Mutations in a minibinder designed against acetaldehyde dehydrogenase

The target was acetaldehyde dehydrogenase from Bacillaceae, or possibly one domain of it: MIRFSEAARQIVERIRESLPEPLVMVIGSGCCEGPVPQLYPASGVPVKGVQVYEEDGLAVYFHEPFRPQPGFHYVIDLEKDVINDTFSLESRYDCQFVLRSSHMIER

The starting design was a minibinder of 78 residues: PLDLYFILIILYNLFKNRPDFSVDEAKDIYKKYKGDDVDDDEIDEIIKRIKKLAKNGDGREFIKLLRKVKRKLRKKKQ

A model of the two together, with the target as the first chain:
Amino acid sequence: MIRFSEAARQIVERIRESLPEPLVMVIGSGCCEGPVPQLYPASGVPVKGVQVYEEDGLAVYFHEPFRPQPGFHYVIDLEKDVINDTFSLESRYDCQFVLRSSHMIER
Amino acid sequence: PLDLYFILIILYNLFKNRPDFSVDEAKDIYKKYKGDDVDDDEIDEIIKRIKKLAKNGDGREFIKLLRKVKRKLRKKKQ
Repeated sequence: MIRFSEAARQIVERIRESLPEPLVMVIGSGCCEGPVPQLYPASGVPVKGVQVYEEDGLAVYFHEPFRPQPGFHYVIDLEKDVINDTFSLESRYDCQFVLRSSHMIER
Repeated sequence: PLDLYFILIILYNLFKNRPDFSVDEAKDIYKKYKGDDVDDDEIDEIIKRIKKLAKNGDGREFIKLLRKVKRKLRKKKQ
């Protein structure tokens, strides 16, 4: 249903080496652009939505009103070498998580 | 070793999202991640600044602070 690209997984691992707290990724709306993944320490983040991933201290949610669509495959990918002026943890390393989606045609 | 960049984001979010989050709790978190500290008064000043930024909802000023910290951490790496 949802997975991480190799680049995205490496950045999450790098962050976890520096920050041993449980992490949460929240896929929510920007004003005009559609869903954007943002990674936070789990403490202090109110989450209302559908959990789509949980492994080893990392959880991923679609925050209301977003929901994972039936028949879609989602990938958390990474844009490298970009200025990221958000509070998302990957901004520390000048990169940005992005959500990619594709419709599963074959069963 | 814990990165100051991440500590500041943790504290900002806690002050913003938890009305009962206190300066004393923030000090405990800061010390947990930095280990032995140099000066309790300096820690207190940093934490009060983060609380003020979170209370005012001034994300632009917080982002500027994060940029300064990120730049400083790059110099340490060099």

The binder met the target mainly through its first and fourth helices. On the first, Phe6, Ile9 and Ile10 covered a largely nonpolar target surface that included Ile15, Leu19, Pro41, Leu89 and Tyr93. Binder Tyr12, Phe62 and Ile63 gathered around Phe87 in a target loop, while basic side chains on the fourth helix paired with target Asp85 and Asp94.

All structures and outcomes here were computed from models of the interface, and none was measured. Each variant was made from and compared with the best design so far, called the reference.

The first variant changed isoleucine 9 to lysine and tyrosine 12 to serine, two first-helix residues that lay against target Leu89 and Phe87, respectively. Computed binding went down sharply, and the binder could not be placed reliably. A charge facing leucine and the loss of a ring beside phenylalanine could each have disrupted nonpolar packing.

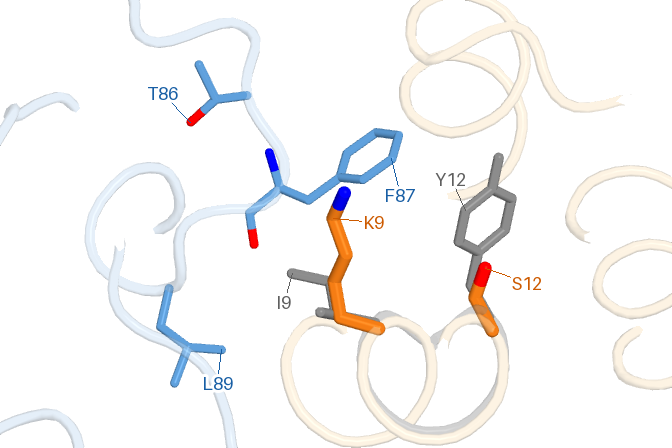
Isoleucine 9 to lysine and tyrosine 12 to serine, overlaid on the reference pose near target Phe87 and Leu89, with old side chains gray, new ones orange and target residues blue. In every panel, a dashed line is a polar contact in that particular model; the text follows the consensus of the predictions, so the two can differ.

Tyrosine 33 to leucine was paired with isoleucine 63 to methionine. The tyrosine, on the second helix, touched target Pro20 and hydrogen-bonded to Glu21, while the isoleucine met target Asp85 and Phe87. This variant was predicted to bind far more weakly. It gave no dependable pose, so the loss could not be traced to either mutation.

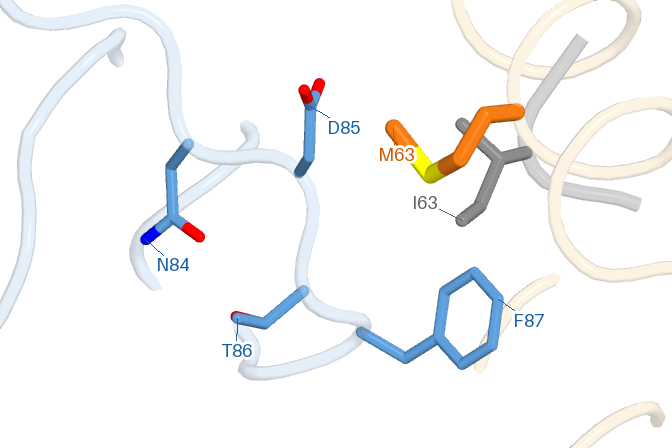
Isoleucine 63 to methionine beside target Asp85, Thr86 and Phe87.

Isoleucine 10 to leucine altered a first-helix contact with target Leu19 and Pro41. Computed binding went up, and the variant became the reference. The leucine kept only the Pro41 contact, but binder Leu14 now reached target Gly44. Moving the side-chain branch away from the backbone may have let the helix settle more favorably.

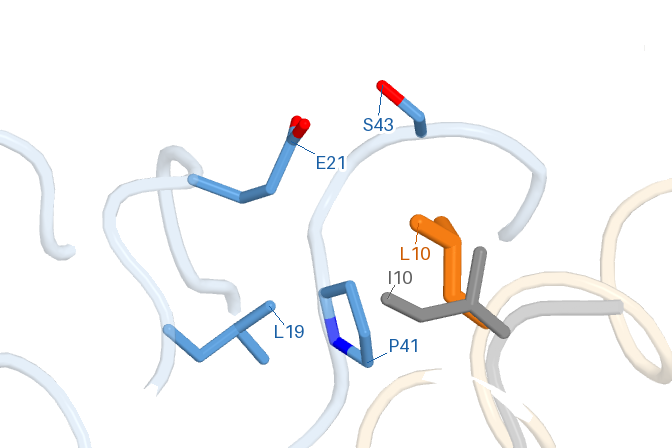
Isoleucine 10 to leucine near target Leu19 and Pro41.

Tyrosine 12 to leucine and arginine 67 to glycine replaced a ring against target Phe87 and a salt bridge to target Asp85. Together they were expected to reduce affinity greatly, and the binder's position became uncertain. Glycine cannot pair with an acid and tends to loosen helices, though losing the ring may also have mattered.

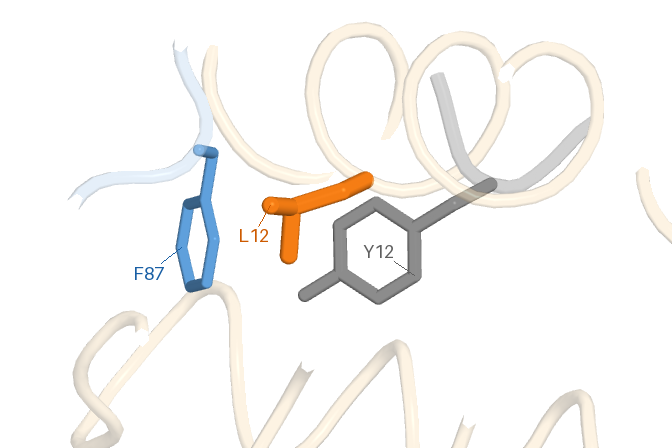
Tyrosine 12 to leucine beside target Phe87.

On the first helix, tyrosine 5 to isoleucine came with leucine 14 to glutamine. The tyrosine hydrogen-bonded to target Ser91 and leaned on Arg92, and the leucine touched target Gly44. Computed binding fell steeply, leaving no trustworthy arrangement to inspect. The missing hydroxyl and the added polarity at position 14 were both plausible causes.

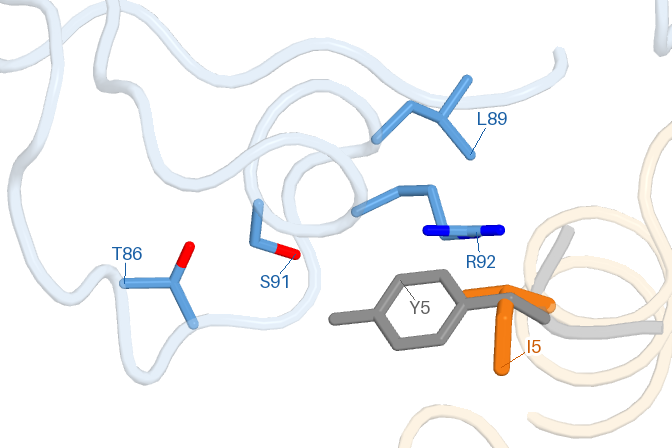
Tyrosine 5 to isoleucine, overlaid on the reference pose near target Ser91 and Arg92.

Another variant combined phenylalanine 6 to tryptophan, isoleucine 9 to leucine, asparagine 13 to arginine and lysine 32 to glutamate. The phenylalanine sat among target Ile15, Ser18, Leu19, Leu89, Arg92 and Tyr93. The isoleucine touched target Leu89, the asparagine met Gly44 and Val45, and the lysine had no steady partner. Much weaker binding was predicted, with no clear docking position. Larger residues at 6 and 13 may have crowded the interface, but no mutation was isolated.

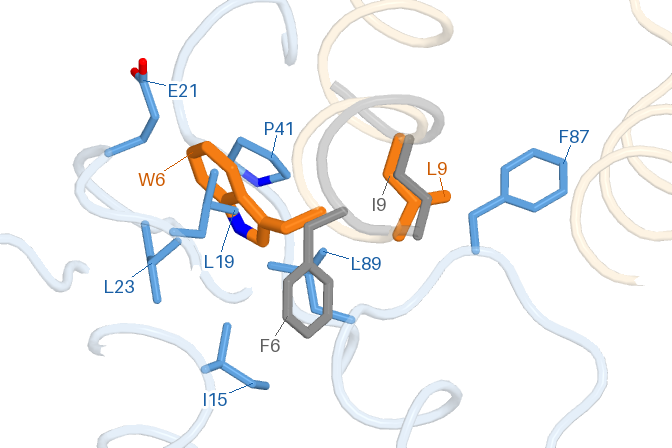
Phenylalanine 6 to tryptophan and isoleucine 9 to leucine, overlaid on the reference pose near target Ile15, Leu19 and Leu89.

Glycine 59 to aspartate added a side chain where the fourth helix only grazed target Phe87. The mutation was expected to enhance affinity and was kept. Binder Asp59 and Leu66 now rested against that ring, while binder Ile63 reached target Thr86 and binder Leu2 reached target Pro20. No new salt bridge appeared, so fuller packing or a steadier helix seemed a likelier reason than charge.

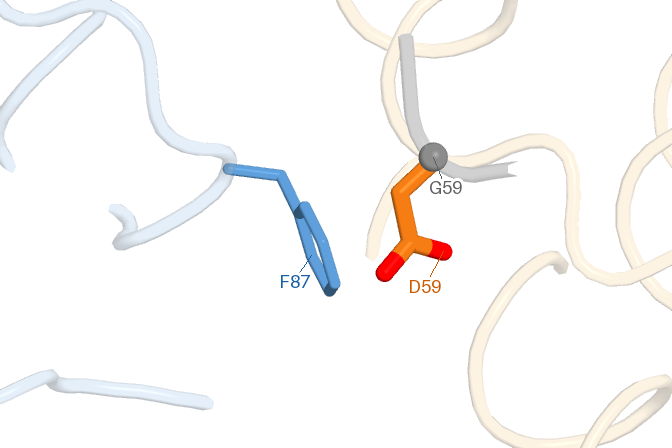
Glycine 59 to aspartate beside target Phe87.

Tyrosine 33 to tryptophan enlarged a residue that lay on target Pro20 and Glu21 and hydrogen-bonded to the latter. Computed binding went down by a large margin. The tryptophan touched only Pro20, suggesting that a bigger ring could not replace the Glu21 interaction in this reference.

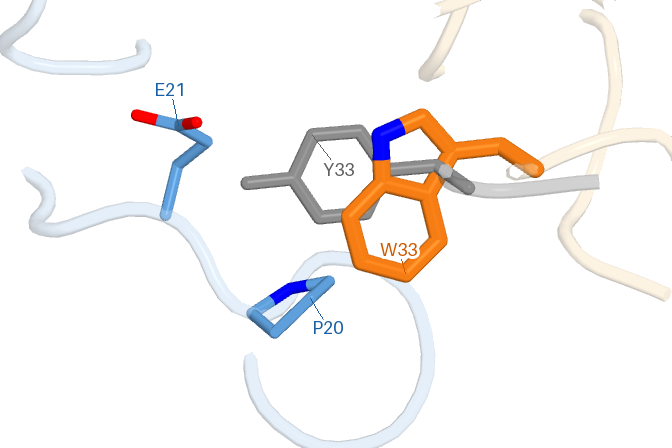
Tyrosine 33 to tryptophan near target Pro20 and Glu21.

Proline 1 to methionine, aspartate 3 to glutamate, leucine 14 to arginine and tyrosine 33 to glutamate were made together. The proline brushed target Ser18, and the aspartate had a backbone hydrogen bond to Ser18 and a salt bridge to target Arg92. The leucine met target Gly44, and the tyrosine met Pro20 and Glu21. The variant was predicted to bind much more weakly and found no convincing placement. Repulsion between binder Glu33 and target Glu21 was one possible contributor.

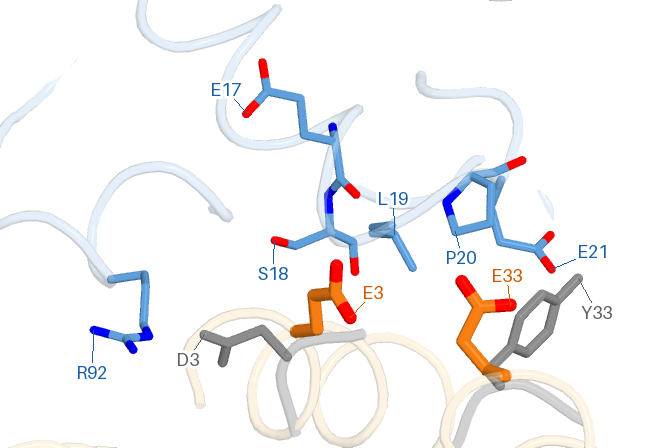
Aspartate 3 to glutamate and tyrosine 33 to glutamate, overlaid on the reference pose near target Ser18, Glu21 and Arg92.

Phenylalanine 62 to isoleucine changed a fourth-helix neighbor of target Phe87. Computed binding went down. The isoleucine still touched Phe87, but binder Leu2 lost target Pro20 and binder Ile63 lost target Thr86. The broader aromatic side chain probably supported the surrounding fit better.

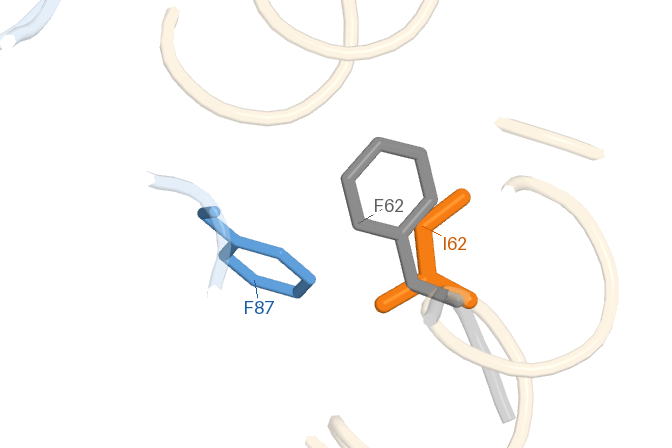
Phenylalanine 62 to isoleucine beside target Phe87.

Isoleucine 9 to asparagine affected a side chain that by then contacted both target Phe87 and Leu89. It was expected to reduce affinity severely, and no reliable complex emerged. As with the earlier lysine, a polar group probably suited this hydrophobic spot poorly.

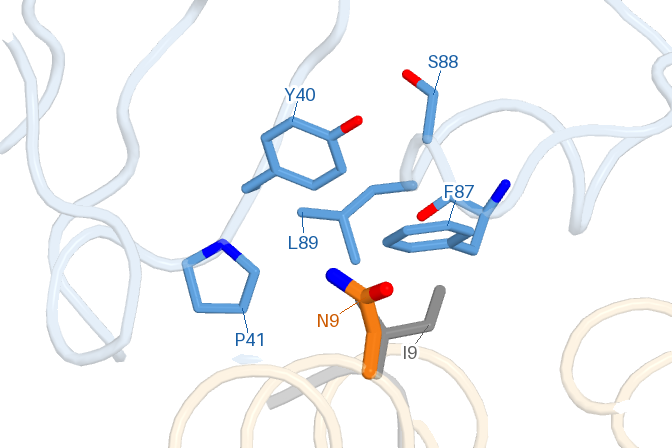
Isoleucine 9 to asparagine, overlaid on the reference pose near target Phe87 and Leu89.

Next came leucine 10 to threonine, at the contact with target Pro41. Computed binding dropped sharply, and the pose was unresolved. Threonine is smaller and more polar than either leucine or the original isoleucine, and it may have covered the proline poorly.

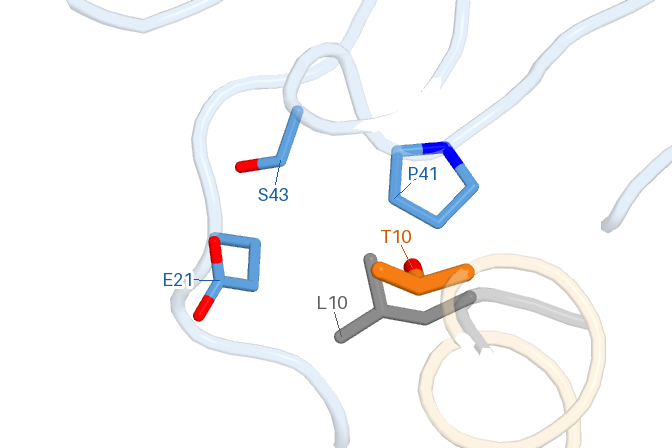
Leucine 10 to threonine, overlaid on the reference pose near target Pro41 and Ser43.

Proline 1 to leucine and aspartate 3 to tyrosine accompanied asparagine 17 to threonine. The proline grazed target Ser18, and the aspartate engaged Ser18 and Arg92. The asparagine hydrogen-bonded to the backbone of target Gly44 and touched Pro46. The prediction was for far weaker binding, without a credible pose. Losing polar anchors at both ends of the first helix could have been responsible.

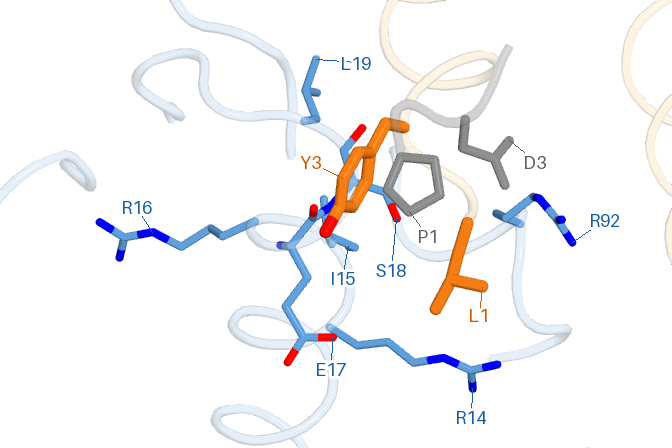
Aspartate 3 to tyrosine and proline 1 to leucine, overlaid on the reference pose near target Ser18 and Arg92.

Asparagine 13 to leucine was combined with arginine 18 to tyrosine. The asparagine touched target Gly44 and Val45, whereas the arginine, in the loop after the first helix, had no lasting contact. Predicted to bind more tightly, this variant became the reference. Binder Leu13 kept the old contacts and added target Tyr40 and Phe87, and binder Tyr18 lay on target Gly44 and Pro46. Either or both may have helped by extending the nonpolar contact surface.

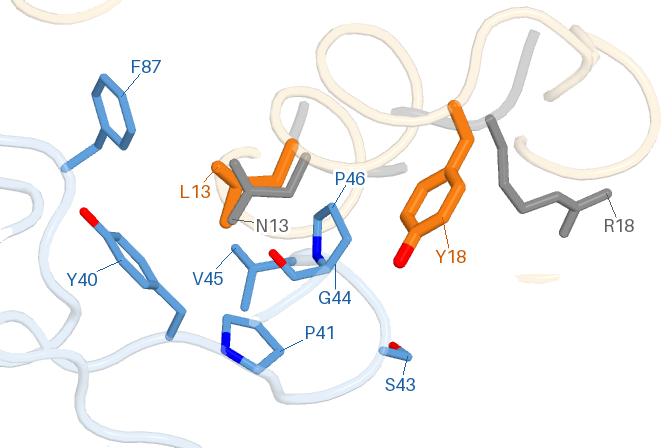
Asparagine 13 to leucine and arginine 18 to tyrosine near target Tyr40, Gly44, Val45, Pro46 and Phe87.

The next variant carried leucine 2 to tyrosine, isoleucine 63 to lysine and lysine 77 to glutamate. The leucine touched target Pro20, the isoleucine spanned target Asp85, Thr86 and Phe87, and the lysine sat near the like charge of target Arg14. Computed binding went up, and all three were carried forward.

Binder Tyr2 lay along target Leu19, Pro20 and Glu21 and hydrogen-bonded to Glu21, while binder Tyr33 left Pro20. Binder Lys63 touched target Asp85 and Phe87 and hydrogen-bonded to the Asp85 backbone. Binder Glu77 formed a salt bridge with target Arg92. Trading repulsion for attraction plausibly helped, although the mutations were not separated.

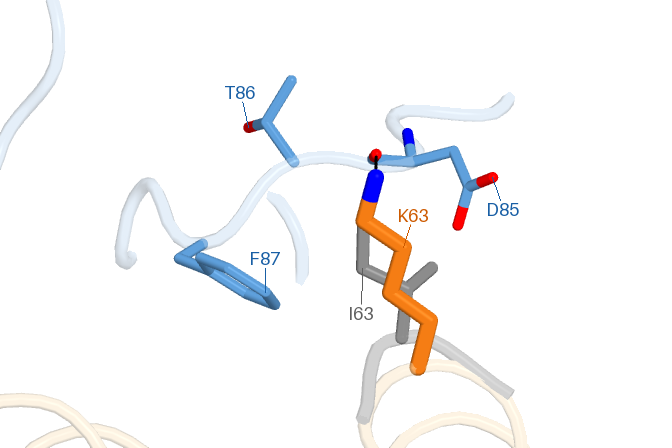
Isoleucine 63 to lysine beside target Asp85, Thr86 and Phe87.

Leucine 73 to glutamate put an acid where the fourth helix rested on target Arg92. Computed binding stayed about the same, and the reference was retained. The glutamate hardly reached the arginine, while binder Tyr33 regained target Pro20 and Glu21. These shifts may have offset one another, and the nearby opposite charge produced no salt bridge.

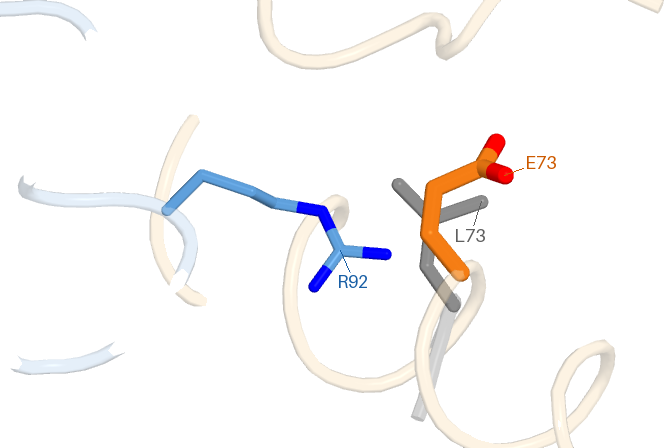
Leucine 73 to glutamate near target Arg92.

Tyrosine 33 to leucine was then tried with lysine 63 to methionine. The tyrosine had no steady contact in this reference, and the lysine engaged target Asp85 and Phe87. Predicted affinity was essentially unchanged, so the variant was not adopted. Binder Leu33 touched target Glu21, and binder Met63 exchanged the lysine's hydrogen bond for added contact with target Thr86. The same two residues had fared very badly in the starting design. Perhaps position 33 mattered less once binder Tyr2 covered the same target loop.

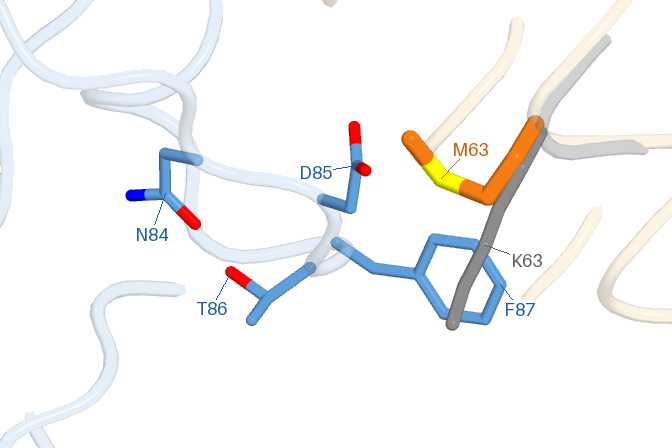
Lysine 63 to methionine beside target Asn84, Asp85, Thr86 and Phe87.

Lysine 63 to methionine also appeared with tyrosine 12 to phenylalanine, leucine 53 to phenylalanine and lysine 72 to glutamate. Binder Lys63 met target Asp85 and Phe87, and binder Tyr12 met Phe87. The other two, on the third and fourth helices, had no consistent target partner. The set was expected to enhance affinity and became the reference. Binder Phe12 stayed on target Phe87, binder Met63 spanned target Asp85 to Phe87, and positions 53 and 72 remained unengaged. A less polar setting for Phe87 may have helped, but the contacts did not clearly explain the gain.

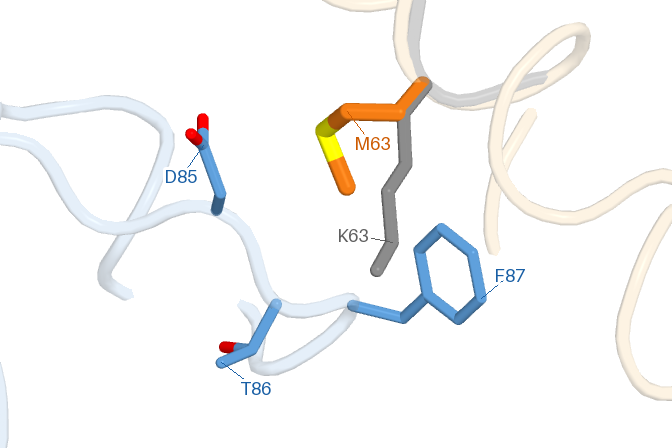
Lysine 63 to methionine beside target Asp85, Thr86 and Phe87.

Tyrosine 5 to methionine replaced the ring that lay on target Ser91 and Arg92 and hydrogen-bonded to the serine. The variant was predicted to bind more weakly. Methionine kept only the Arg92 contact. Binder Tyr2 lost its packing against target Leu19 and Glu21, and binder Lys32 lost a salt bridge to Glu21. New contacts from binder Asp3 to target Arg92 and binder Tyr33 to target Glu21 apparently did not compensate. Both replacements tried at position 5 were consistent with a need for tyrosine's ring and hydroxyl.

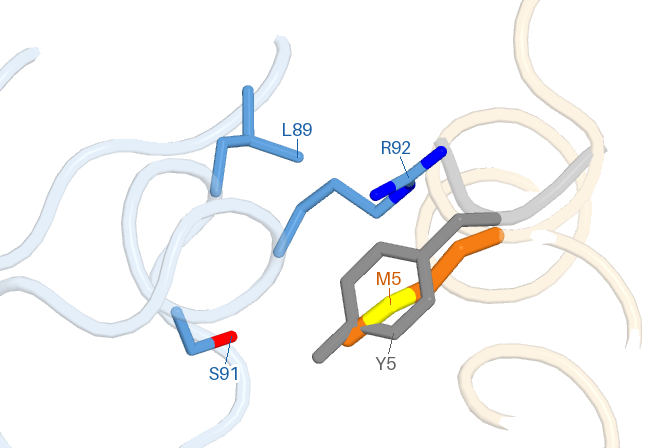
Tyrosine 5 to methionine near target Leu89, Ser91 and Arg92.

The best design overall was the variant that introduced Phe12, Phe53, Met63 and Glu72, having inherited Tyr2, Leu10, Leu13, Tyr18, Asp59 and Glu77. It was predicted to bind far more tightly than the starting design, with a confidently modelled interface.

Its sequence was: PYDLYFILILLFLLFKNYPDFSVDEAKDIYKKYKGDDVDDDEIDEIIKRIKKFAKNGDDREFMKLLRKVKRELRKKEQ

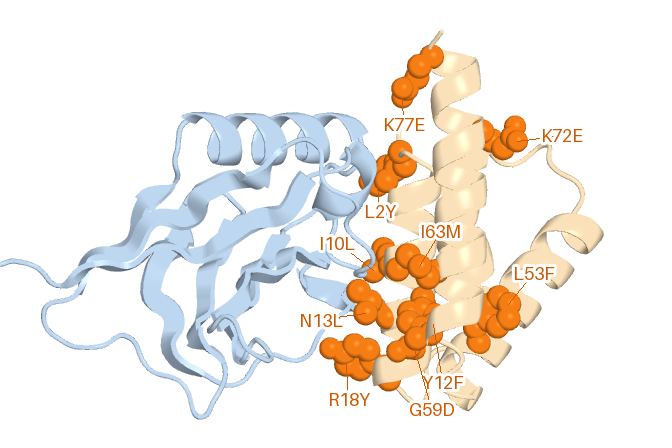
The whole final complex, with the target pale blue, the binder pale orange and side chains that differ from the start as orange spheres.

Against this target, the predictions favored a hydrophobic face on the binder's first helix, with Phe6 against target Ile15, Leu19 and Tyr93, Ile9 against target Phe87 and Leu89, and Leu10 on target Pro41. Binder Leu13 and Tyr18 extended that face over target Gly44 to Pro46. They also favored enclosing target Phe87 with aromatic rings at binder positions 12 and 62, supported by Asp59, Met63 and Leu66.

Around this core, the favored design made hydrogen bonds from binder Tyr5 to target Ser91 and from binder Asn17 to target Gly44, and laid binder Tyr2 along target Leu19 to Glu21. Acidic binder residues at 3 and 77 paired with target Arg92, and basic ones at 67, 70 and 74 paired with target Asp85 and Asp94. Single mutations argued against polar side chains at binder positions 9 and 10, removing the rings at 5 and 62, and tryptophan at 33 while the tyrosine there was bonded to target Glu21.